Student: A phenylalanine stands out on one strand of the target, an EGF-like domain-containing protein from Rhabditida.

The target sequence is: MGQRSSNTCTPEWQRLCRLENKKCHVDDEDVPQCGSCIEDHHPINGTCQPVQNGGNCADPAKNNCDVNAECIDVHPGHHFCTCKVGYIGDGMRCDGR

The starting nanobody is: QVQLVESGGGLVQAGGSLRLSCTASGRTDSIAIMAWFRQAPGKEREFLATVEWRNGNTYYMDSVKGRFTISRDKGKNTVYLQMDSLKPEDTAVYYCTAITTYRGPYYYWGQGTQVTVSS

Co-folded model of the target and the binder:
């Protein structure tokens, strides 16, 4: 019922990733993987948990990431900023390449 | 695709020390953070410490601060966890994780290394 074997996020892949509250993404070798958290969730302790459980990334006063950066809650009260693809910087400041 | 291999676990007397290593291979150029977690039988996985790969900045949970030290060697793609003043309650499987940023954050996990602290 899915497409022919391909390097894409088929509906089957998306369903598998949703069991862990994750979106499917195609990595840099064109292989589907379960990656970032679904909307209203963020990574805490390596799992995707609802944003109402806290975290710096959901708090505008604590989220110091550049608009062109990903914010990652490694643990409640500890976050990391890293520039999105196409940008260079330290995560708190990201400039186009 | 990042592969992580932990080593250095084992049996140690209370008050002793161990140094864990975790070496990353594969597509390691996008590693942003490496971290250590542990899981004791019947307990949830517990976060311990992080190191930011680019600048070496570290962060520790209070439960291990002052006893455990995370460090990295970028040339060897390796993160370390020096564990001192070990206690029986530190007995757990210790996991290394790498967080990469290409096309969103991905967590990669090692298979773990057992640390057993006898009284």
């Amino acid at each position: 019922m899915g497409q022919r074997s391909s390097n894409t996020c088929t509906p089957e892949w998306q369903r598998l990733c949703r069991l862990e509250n994750k979106k499917c993404h195609v990595d840099d070798e064109d292989v589907p993987q379960c990656g970032s958290c679904i909307e209203d969730h963020h990574p805490i302790n390596g799992t995707c948990q609802p944003v109402q459980n806290g975290g710096n990334c959901a708090d505008p006063a604590k989220n110091n990431c550049d608009v062109n950066a990903e914010c990652i809650d490694v643990h409640p009260g500890h976050h990391f900023c890293t520039c999105k693809v196409g940008y260079i910087g330290d995560g708190m400041r990201c400039d186009g390449r | 695709q990042v592969q992580l291999v932990e080593s250095g676990g084992g049996l140690v007397q209370a008050g002793g020390s161990l140094r864990l290593s975790c070496t990353a291979s594969g597509r390691t150029d996008s590693i942003a953070i490496m971290a250590w977690f542990r899981q004791a039988p019947g307990k949830e996985r517990e976060f311990l410490a992080t190191v930011e790969w680019r600048n070496g900045n570290t962060y520790y949970m209070d439960s291990v601060k002052g006893r455990f030290t995370i460090s990295r060697d970028k040339g060897k793609n390796t993160v370390y966890l020096q564990m001192d003043s070990l206690k029986p309650e530190d007995t757990a499987v210790y996991y290394c994780t790498a967080i990469t940023t290409y096309r969103g954050p991905y967590y990669y996990w090692g298979q773990g290394t057992q640390v057993t602290v006898s009284s």

How should I read its mutations?

Tutor: Structures and outcomes alike come from computation rather than experiment. Numbering runs sequentially along each chain, with no antibody scheme. Each candidate is built on, and compared with, the best so far, which we call the working design.

Student: What does P105L+Y107V do in the binder's CDR3?

Tutor: The original residues have no assignable contacts, since the starting nanobody cannot be placed reliably. This candidate is predicted to bind better and becomes the working design. L105 rests on target P43 and I72, and V107 on P43 and G46. They probably cover a nonpolar patch, though neither mutation can be credited alone.

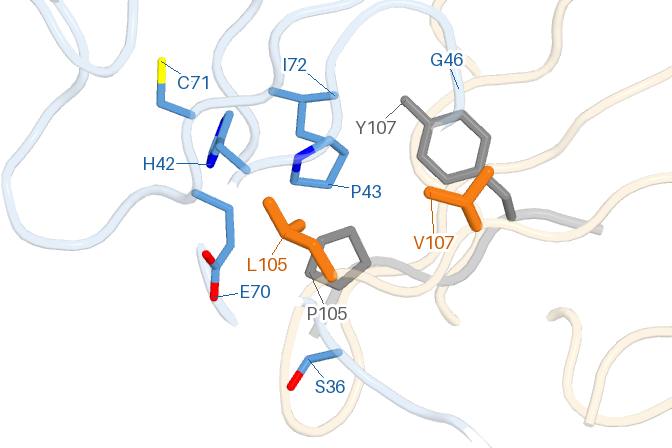
P105L+Y107V near target P43, G46 and I72, with old side chains gray, new ones orange and target residues blue. Dashes in these pictures mark polar contacts in a single prediction; only those that persist from model to model count as bonds in the text.

Student: In CDR2, Y59 leans on target H78. What about Y59T?

Tutor: It is predicted to bind far more weakly, with no dependable pose. Threonine is probably too short to replace an aromatic ring against that histidine.

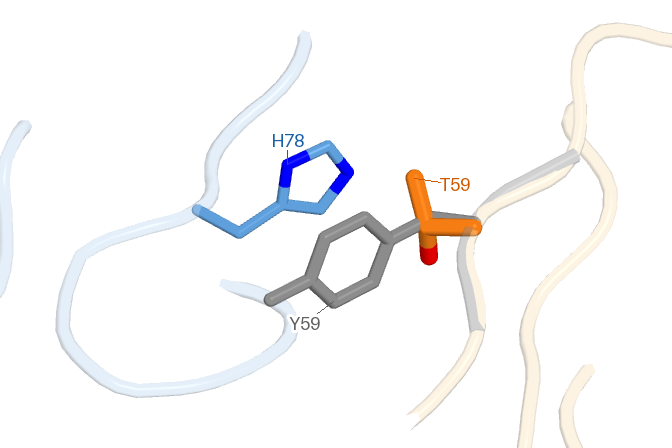
Y59T beside target H78, laid onto the working design's pose.

Student: And L105I, swapping the leucine on target P43 and I72 for its isomer?

Tutor: The predicted effect is negative, and placement becomes uncertain. Isoleucine branches closer to the backbone, so shape may matter as well as hydrophobicity.

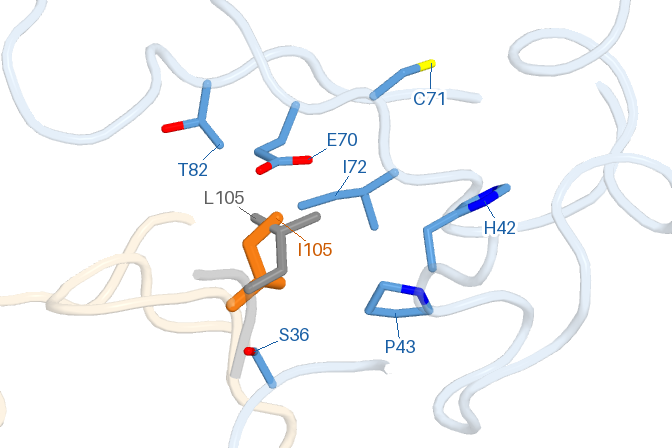
L105I near target P43 and I72.

Student: L105I+Y106F changes that leucine along with the tyrosine touching target G35. What then?

Tutor: This is predicted to bind worse. I105 meets target E70 and I72, while F106 meets H25, C34 and G35. Neither binder position 105 nor V107 now covers target P43, which may explain the loss.

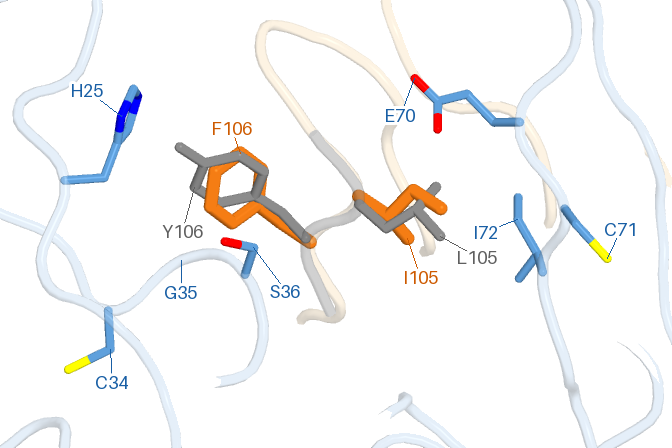
L105I+Y106F near target H25, G35, E70 and I72.

Student: In CDR1, A32 touches target T82. How does A32L fare?

Tutor: It is computed to be strongly unfavorable, and no clear binding mode emerges. There may be room for only a small side chain.

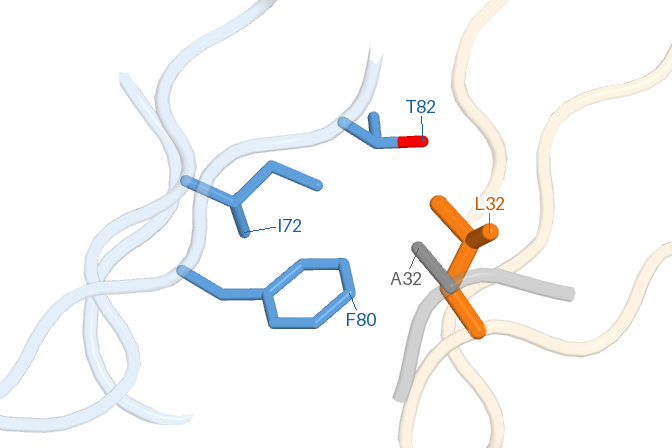
A32L near target I72, F80 and T82.

Student: What about A32K+I33L+V107A? On the target, the alanine touches T82, the isoleucine F80, and the valine P43 and G46.

Tutor: Together they are predicted to weaken binding greatly, leaving no trustworthy pose. Lysine may crowd its site while alanine uncovers target P43, but the causes cannot be separated.

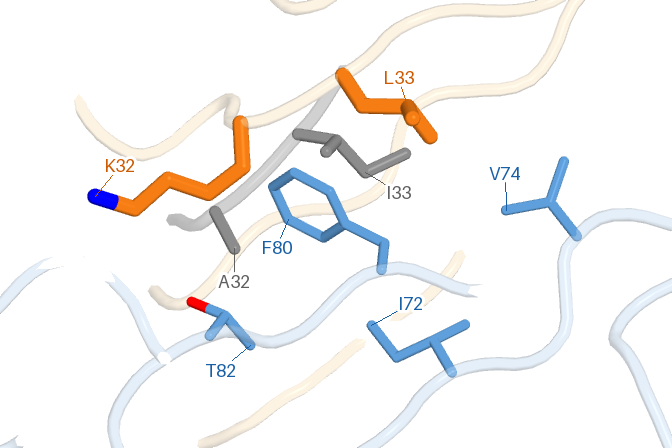
A32K+I33L near target I72, V74, F80 and T82.

Student: L105W+V107Y puts aromatics in the positions covering target P43, I72 and G46. What happens?

Tutor: The candidate is predicted to bind more weakly. W105 spreads across target S36, C37, P43, C48 and I72, while Y107 keeps only G46. The nanobody shifts and gains contacts elsewhere, including a hydrogen bond from its T50 to target H78. The rings may force a poorer overall fit despite touching more.

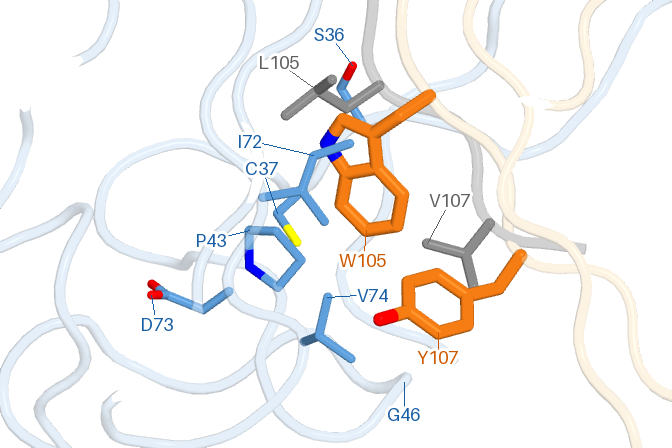
L105W+V107Y near target C37, P43, G46 and I72.

Student: And L105V+V107T, on that same patch?

Tutor: The predicted effect is strongly negative, with the pose unresolved. A shorter side chain and an added hydroxyl probably make a poorer cover for a nonpolar surface.

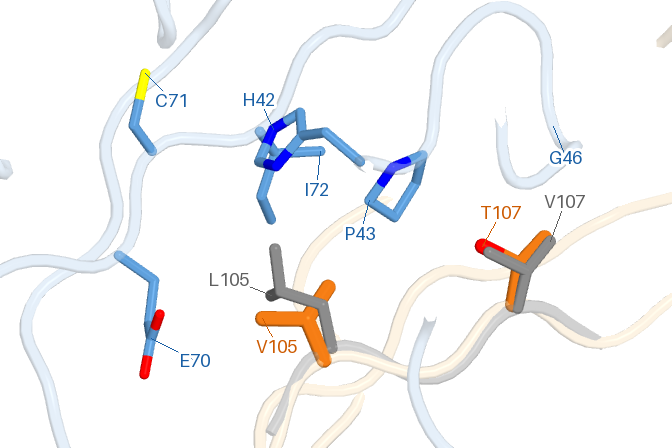
L105V+V107T near target P43, G46 and I72, laid onto the working design's pose.

Student: What does L105H do where leucine meets target P43 and I72?

Tutor: It is predicted to bind much worse and cannot be placed with confidence. Histidine's polar ring may lack hydrogen-bond partners between those hydrocarbon side chains.

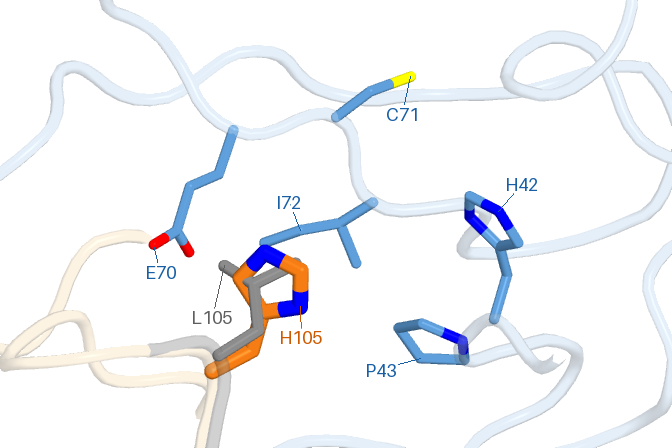
L105H near target H42, P43 and I72.

Student: Also in CDR3, T101 lies against target E70. What about T101S?

Tutor: Predicted binding is essentially unchanged, so the working design stays. S101 only grazes target E70, T82, C83 and V85, while binder Y102 gains a contact with V85, perhaps offsetting the lost methyl group.

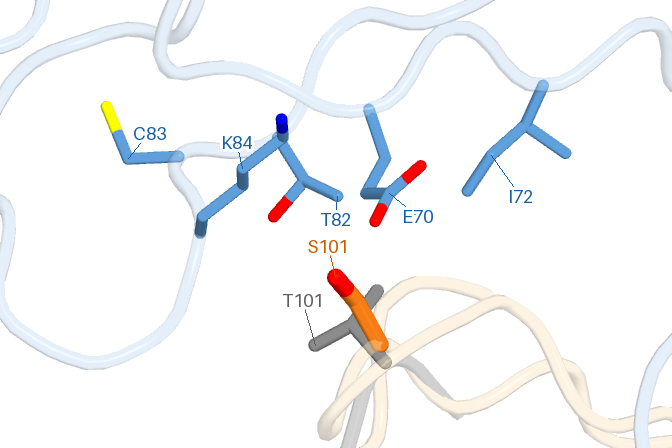
T101S near target E70, T82 and C83.

Student: How about L105F, offering target P43 and I72 a nonpolar ring in place of leucine?

Tutor: That is predicted to weaken binding sharply, and no reliable pose remains. A rigid, flat ring probably fits less well than leucine's forked tip.

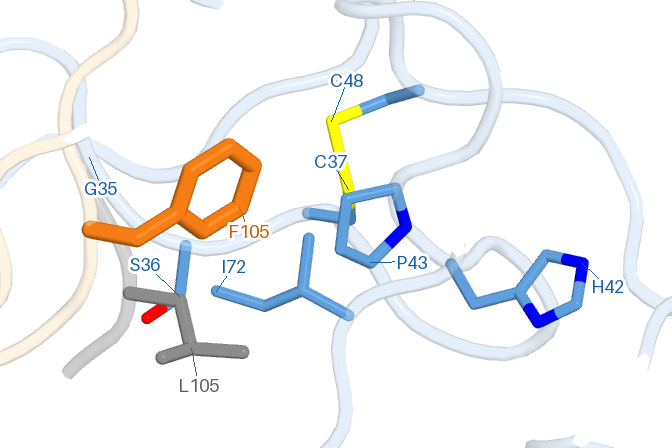
L105F near target C37, P43 and I72.

Student: And trimming the same leucine, with L105A?

Tutor: It is computed to be unfavorable, again with uncertain placement. A methyl group probably cannot span target P43 and I72.

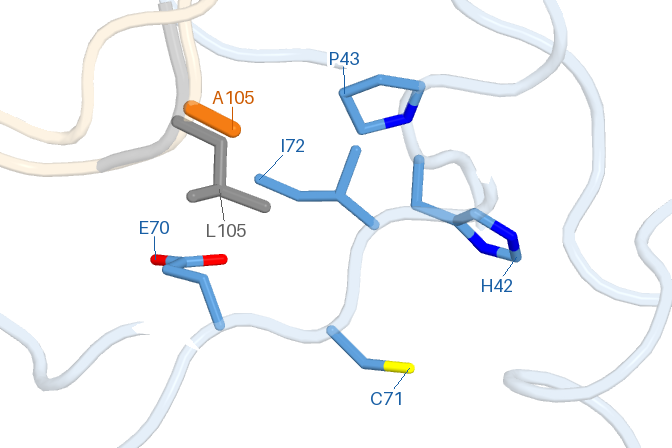
L105A near target H42, P43 and I72.

Student: I33V+Y59W+T101I changes residues touching target F80, H78 and E70, respectively. What is the result?

Tutor: It is predicted to bind far more tightly and becomes the working design. V33 keeps target F80, W59 covers H75 as well as H78, and I101 reaches I72 and T82 besides E70. Binder I99 gains target P43, and binder L105 forms a backbone-to-backbone hydrogen bond with target C37. The broader ring and the more hydrophobic isoleucine plausibly improve packing, though no mutation is isolated.

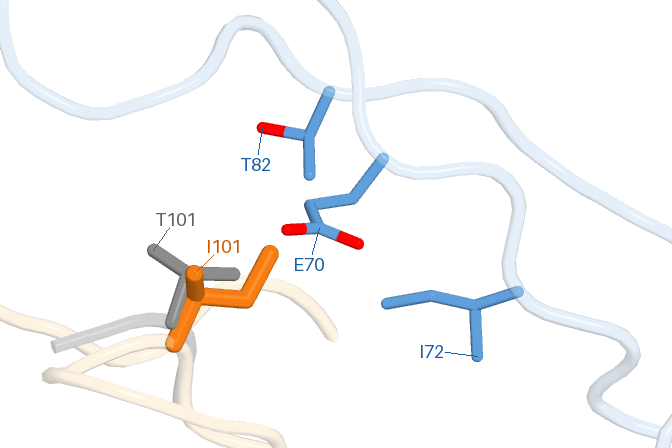
T101I near target E70, I72 and T82.

Student: Binder A32 and E52 now both touch target F80. What does A32W+E52Y do?

Tutor: The predicted effect is very negative, with no convincing pose. Aromatics can pair well with phenylalanine, but these may overcrowd it. Every enlargement of A32 so far fits that reading, although E52Y could contribute.

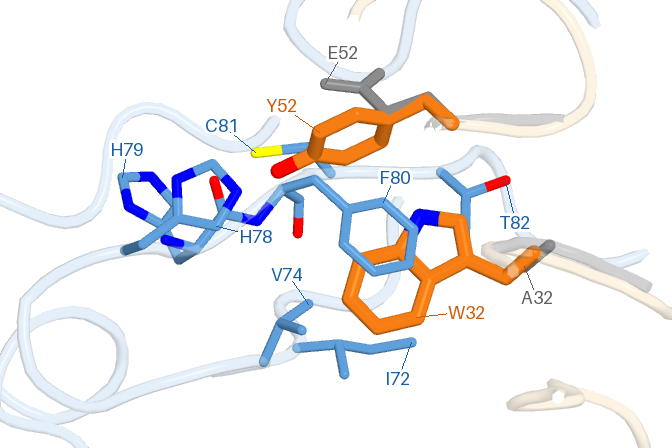
A32W+E52Y near target F80 and T82, laid onto the working design's pose.

Student: R54, in CDR2, has no consistent target contact. Does R54H matter?

Tutor: It is predicted to bind worse. Histidine has no steady partner either, so the contacts do not explain this.

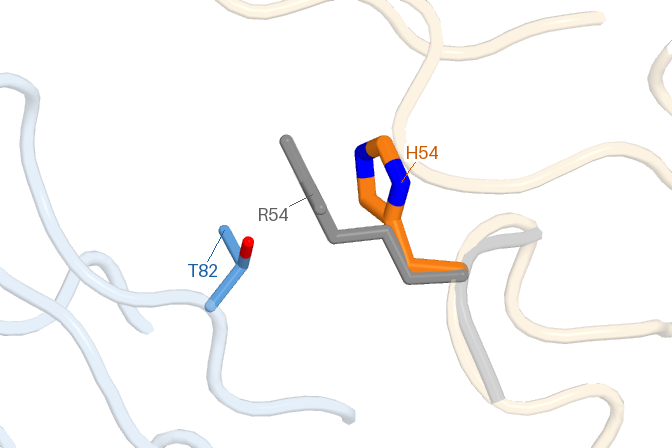
R54H near target T82.

Student: What about I99L+I101A+Y106T in CDR3? I99 touches target P43 and I72, I101 touches E70, I72 and T82, and Y106 touches G35 and S36.

Tutor: This candidate is predicted to bind much more weakly. L99 keeps only target I72, A101 merely brushes E70, and T106 has no lasting contact. Thinner packing along the loop is the likely shared cause.

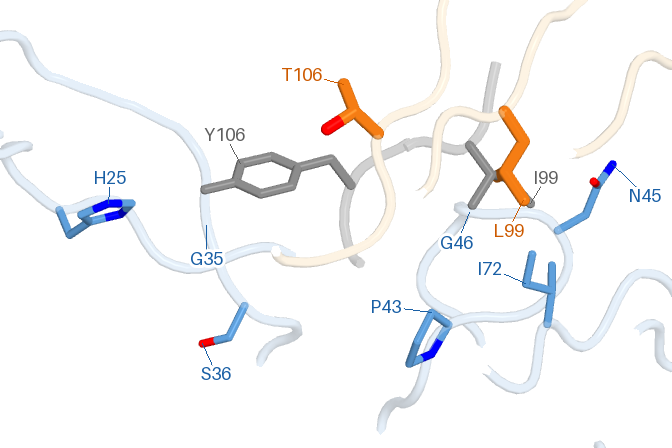
I99L+Y106T near target G35, S36, P43 and I72.

Student: And I99W alone, replacing the isoleucine on target P43 and I72?

Tutor: It is computed to be highly unfavorable. W99 keeps both and adds target G46 and V74. Despite other gains, binder W59 loses target H75, and binder L105 loses target H42 and its backbone bond to C37. The bulky ring may pry those contacts apart.

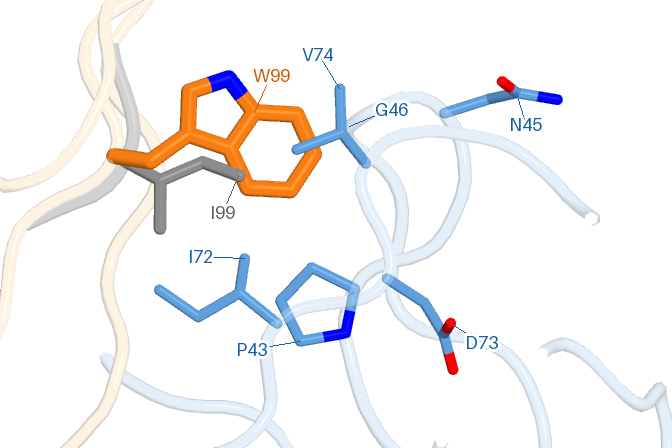
I99W near target P43, G46, I72 and V74.

Student: Y106 rests on target G35 and S36. What does Y106E do?

Tutor: It is predicted to strengthen binding greatly and joins the working design. E106 touches the same residues. Elsewhere, binder E52 hydrogen-bonds to target T82, binder R54 to the backbone of target C83, and binder F37 meets target G46. Binder F47 and T50 leave target V74, and I101 leaves target T82. The nanobody may settle into a better seat, but the local contacts do not explain why glutamate helps.

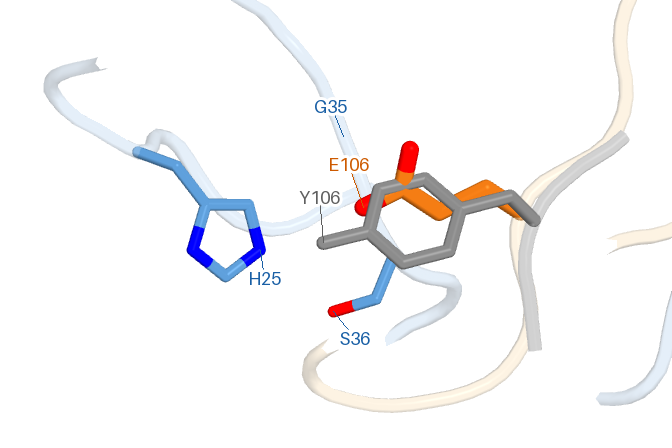
Y106E near target H25, G35 and S36.

Student: In CDR2, T50 presses on target F80, which binder V51 and N57 only skim. How does T50I+V51L+N57D fare?

Tutor: It is predicted to bind far worse. I50 touches target V74 and F80, while L51 and D57 make no stable contact. Binder R27 gains a salt bridge to target D28, but binder V33 loses target V74, and the hydrogen bonds to target T82 and C83 disappear. Those losses probably outweigh the gains.

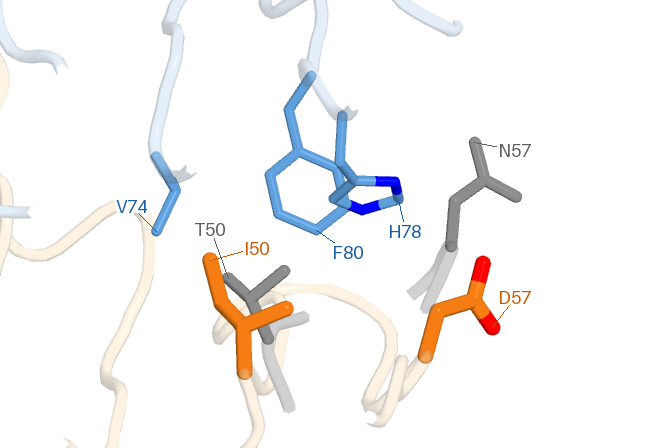
T50I+N57D near target V74, H78 and F80.

Student: Which design is best overall?

Tutor: The one carrying I33V+Y59W+T101I+P105L+Y106E+Y107V. It is predicted to bind far more tightly than the start, with a confidently modelled interface.

Its sequence is: QVQLVESGGGLVQAGGSLRLSCTASGRTDSIAVMAWFRQAPGKEREFLATVEWRNGNTWYMDSVKGRFTISRDKGKNTVYLQMDSLKPEDTAVYYCTAITIYRGLEVYWGQGTQVTVSS

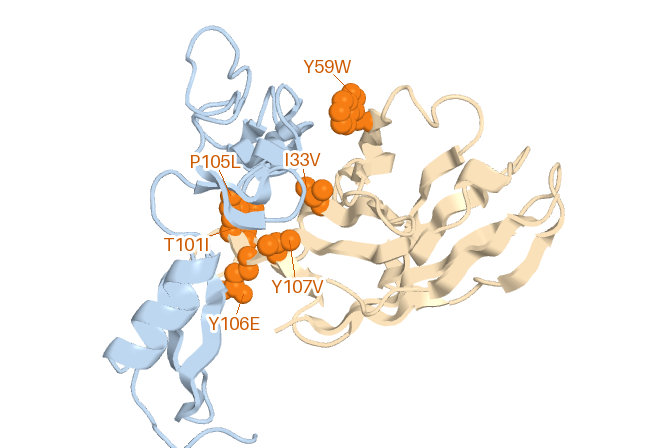
The whole final complex, target pale blue and binder pale orange, with side chains that differ from the start as orange spheres.

Student: So what does this target want from a binder?

Tutor: The predictions favor medium-sized aliphatic side chains in CDR3 around target P43 and I72: isoleucines at 99 and 101, valine at 107, and especially leucine at 105, whose backbone also bonds to target C37. At binder position 106, beside target G35 and S36, they prefer glutamate to tyrosine.

They also favor a broad aromatic at binder position 59 against target H75 and H78, and compact residues at 32, 33 and 50 around target F80. Polar CDR2 side chains complete the modelled interface: E52 bonds to target T82, R54 to the backbone of target C83 and Y87, and N55 to that of target G89. Several of these preferences rest on combined mutations.

The predictions argue against bulk at binder positions 32 and 99, a small residue at 59, and every replacement tried for L105. They also disfavor extra contacts that come at the cost of existing hydrogen bonds to the target's backbone.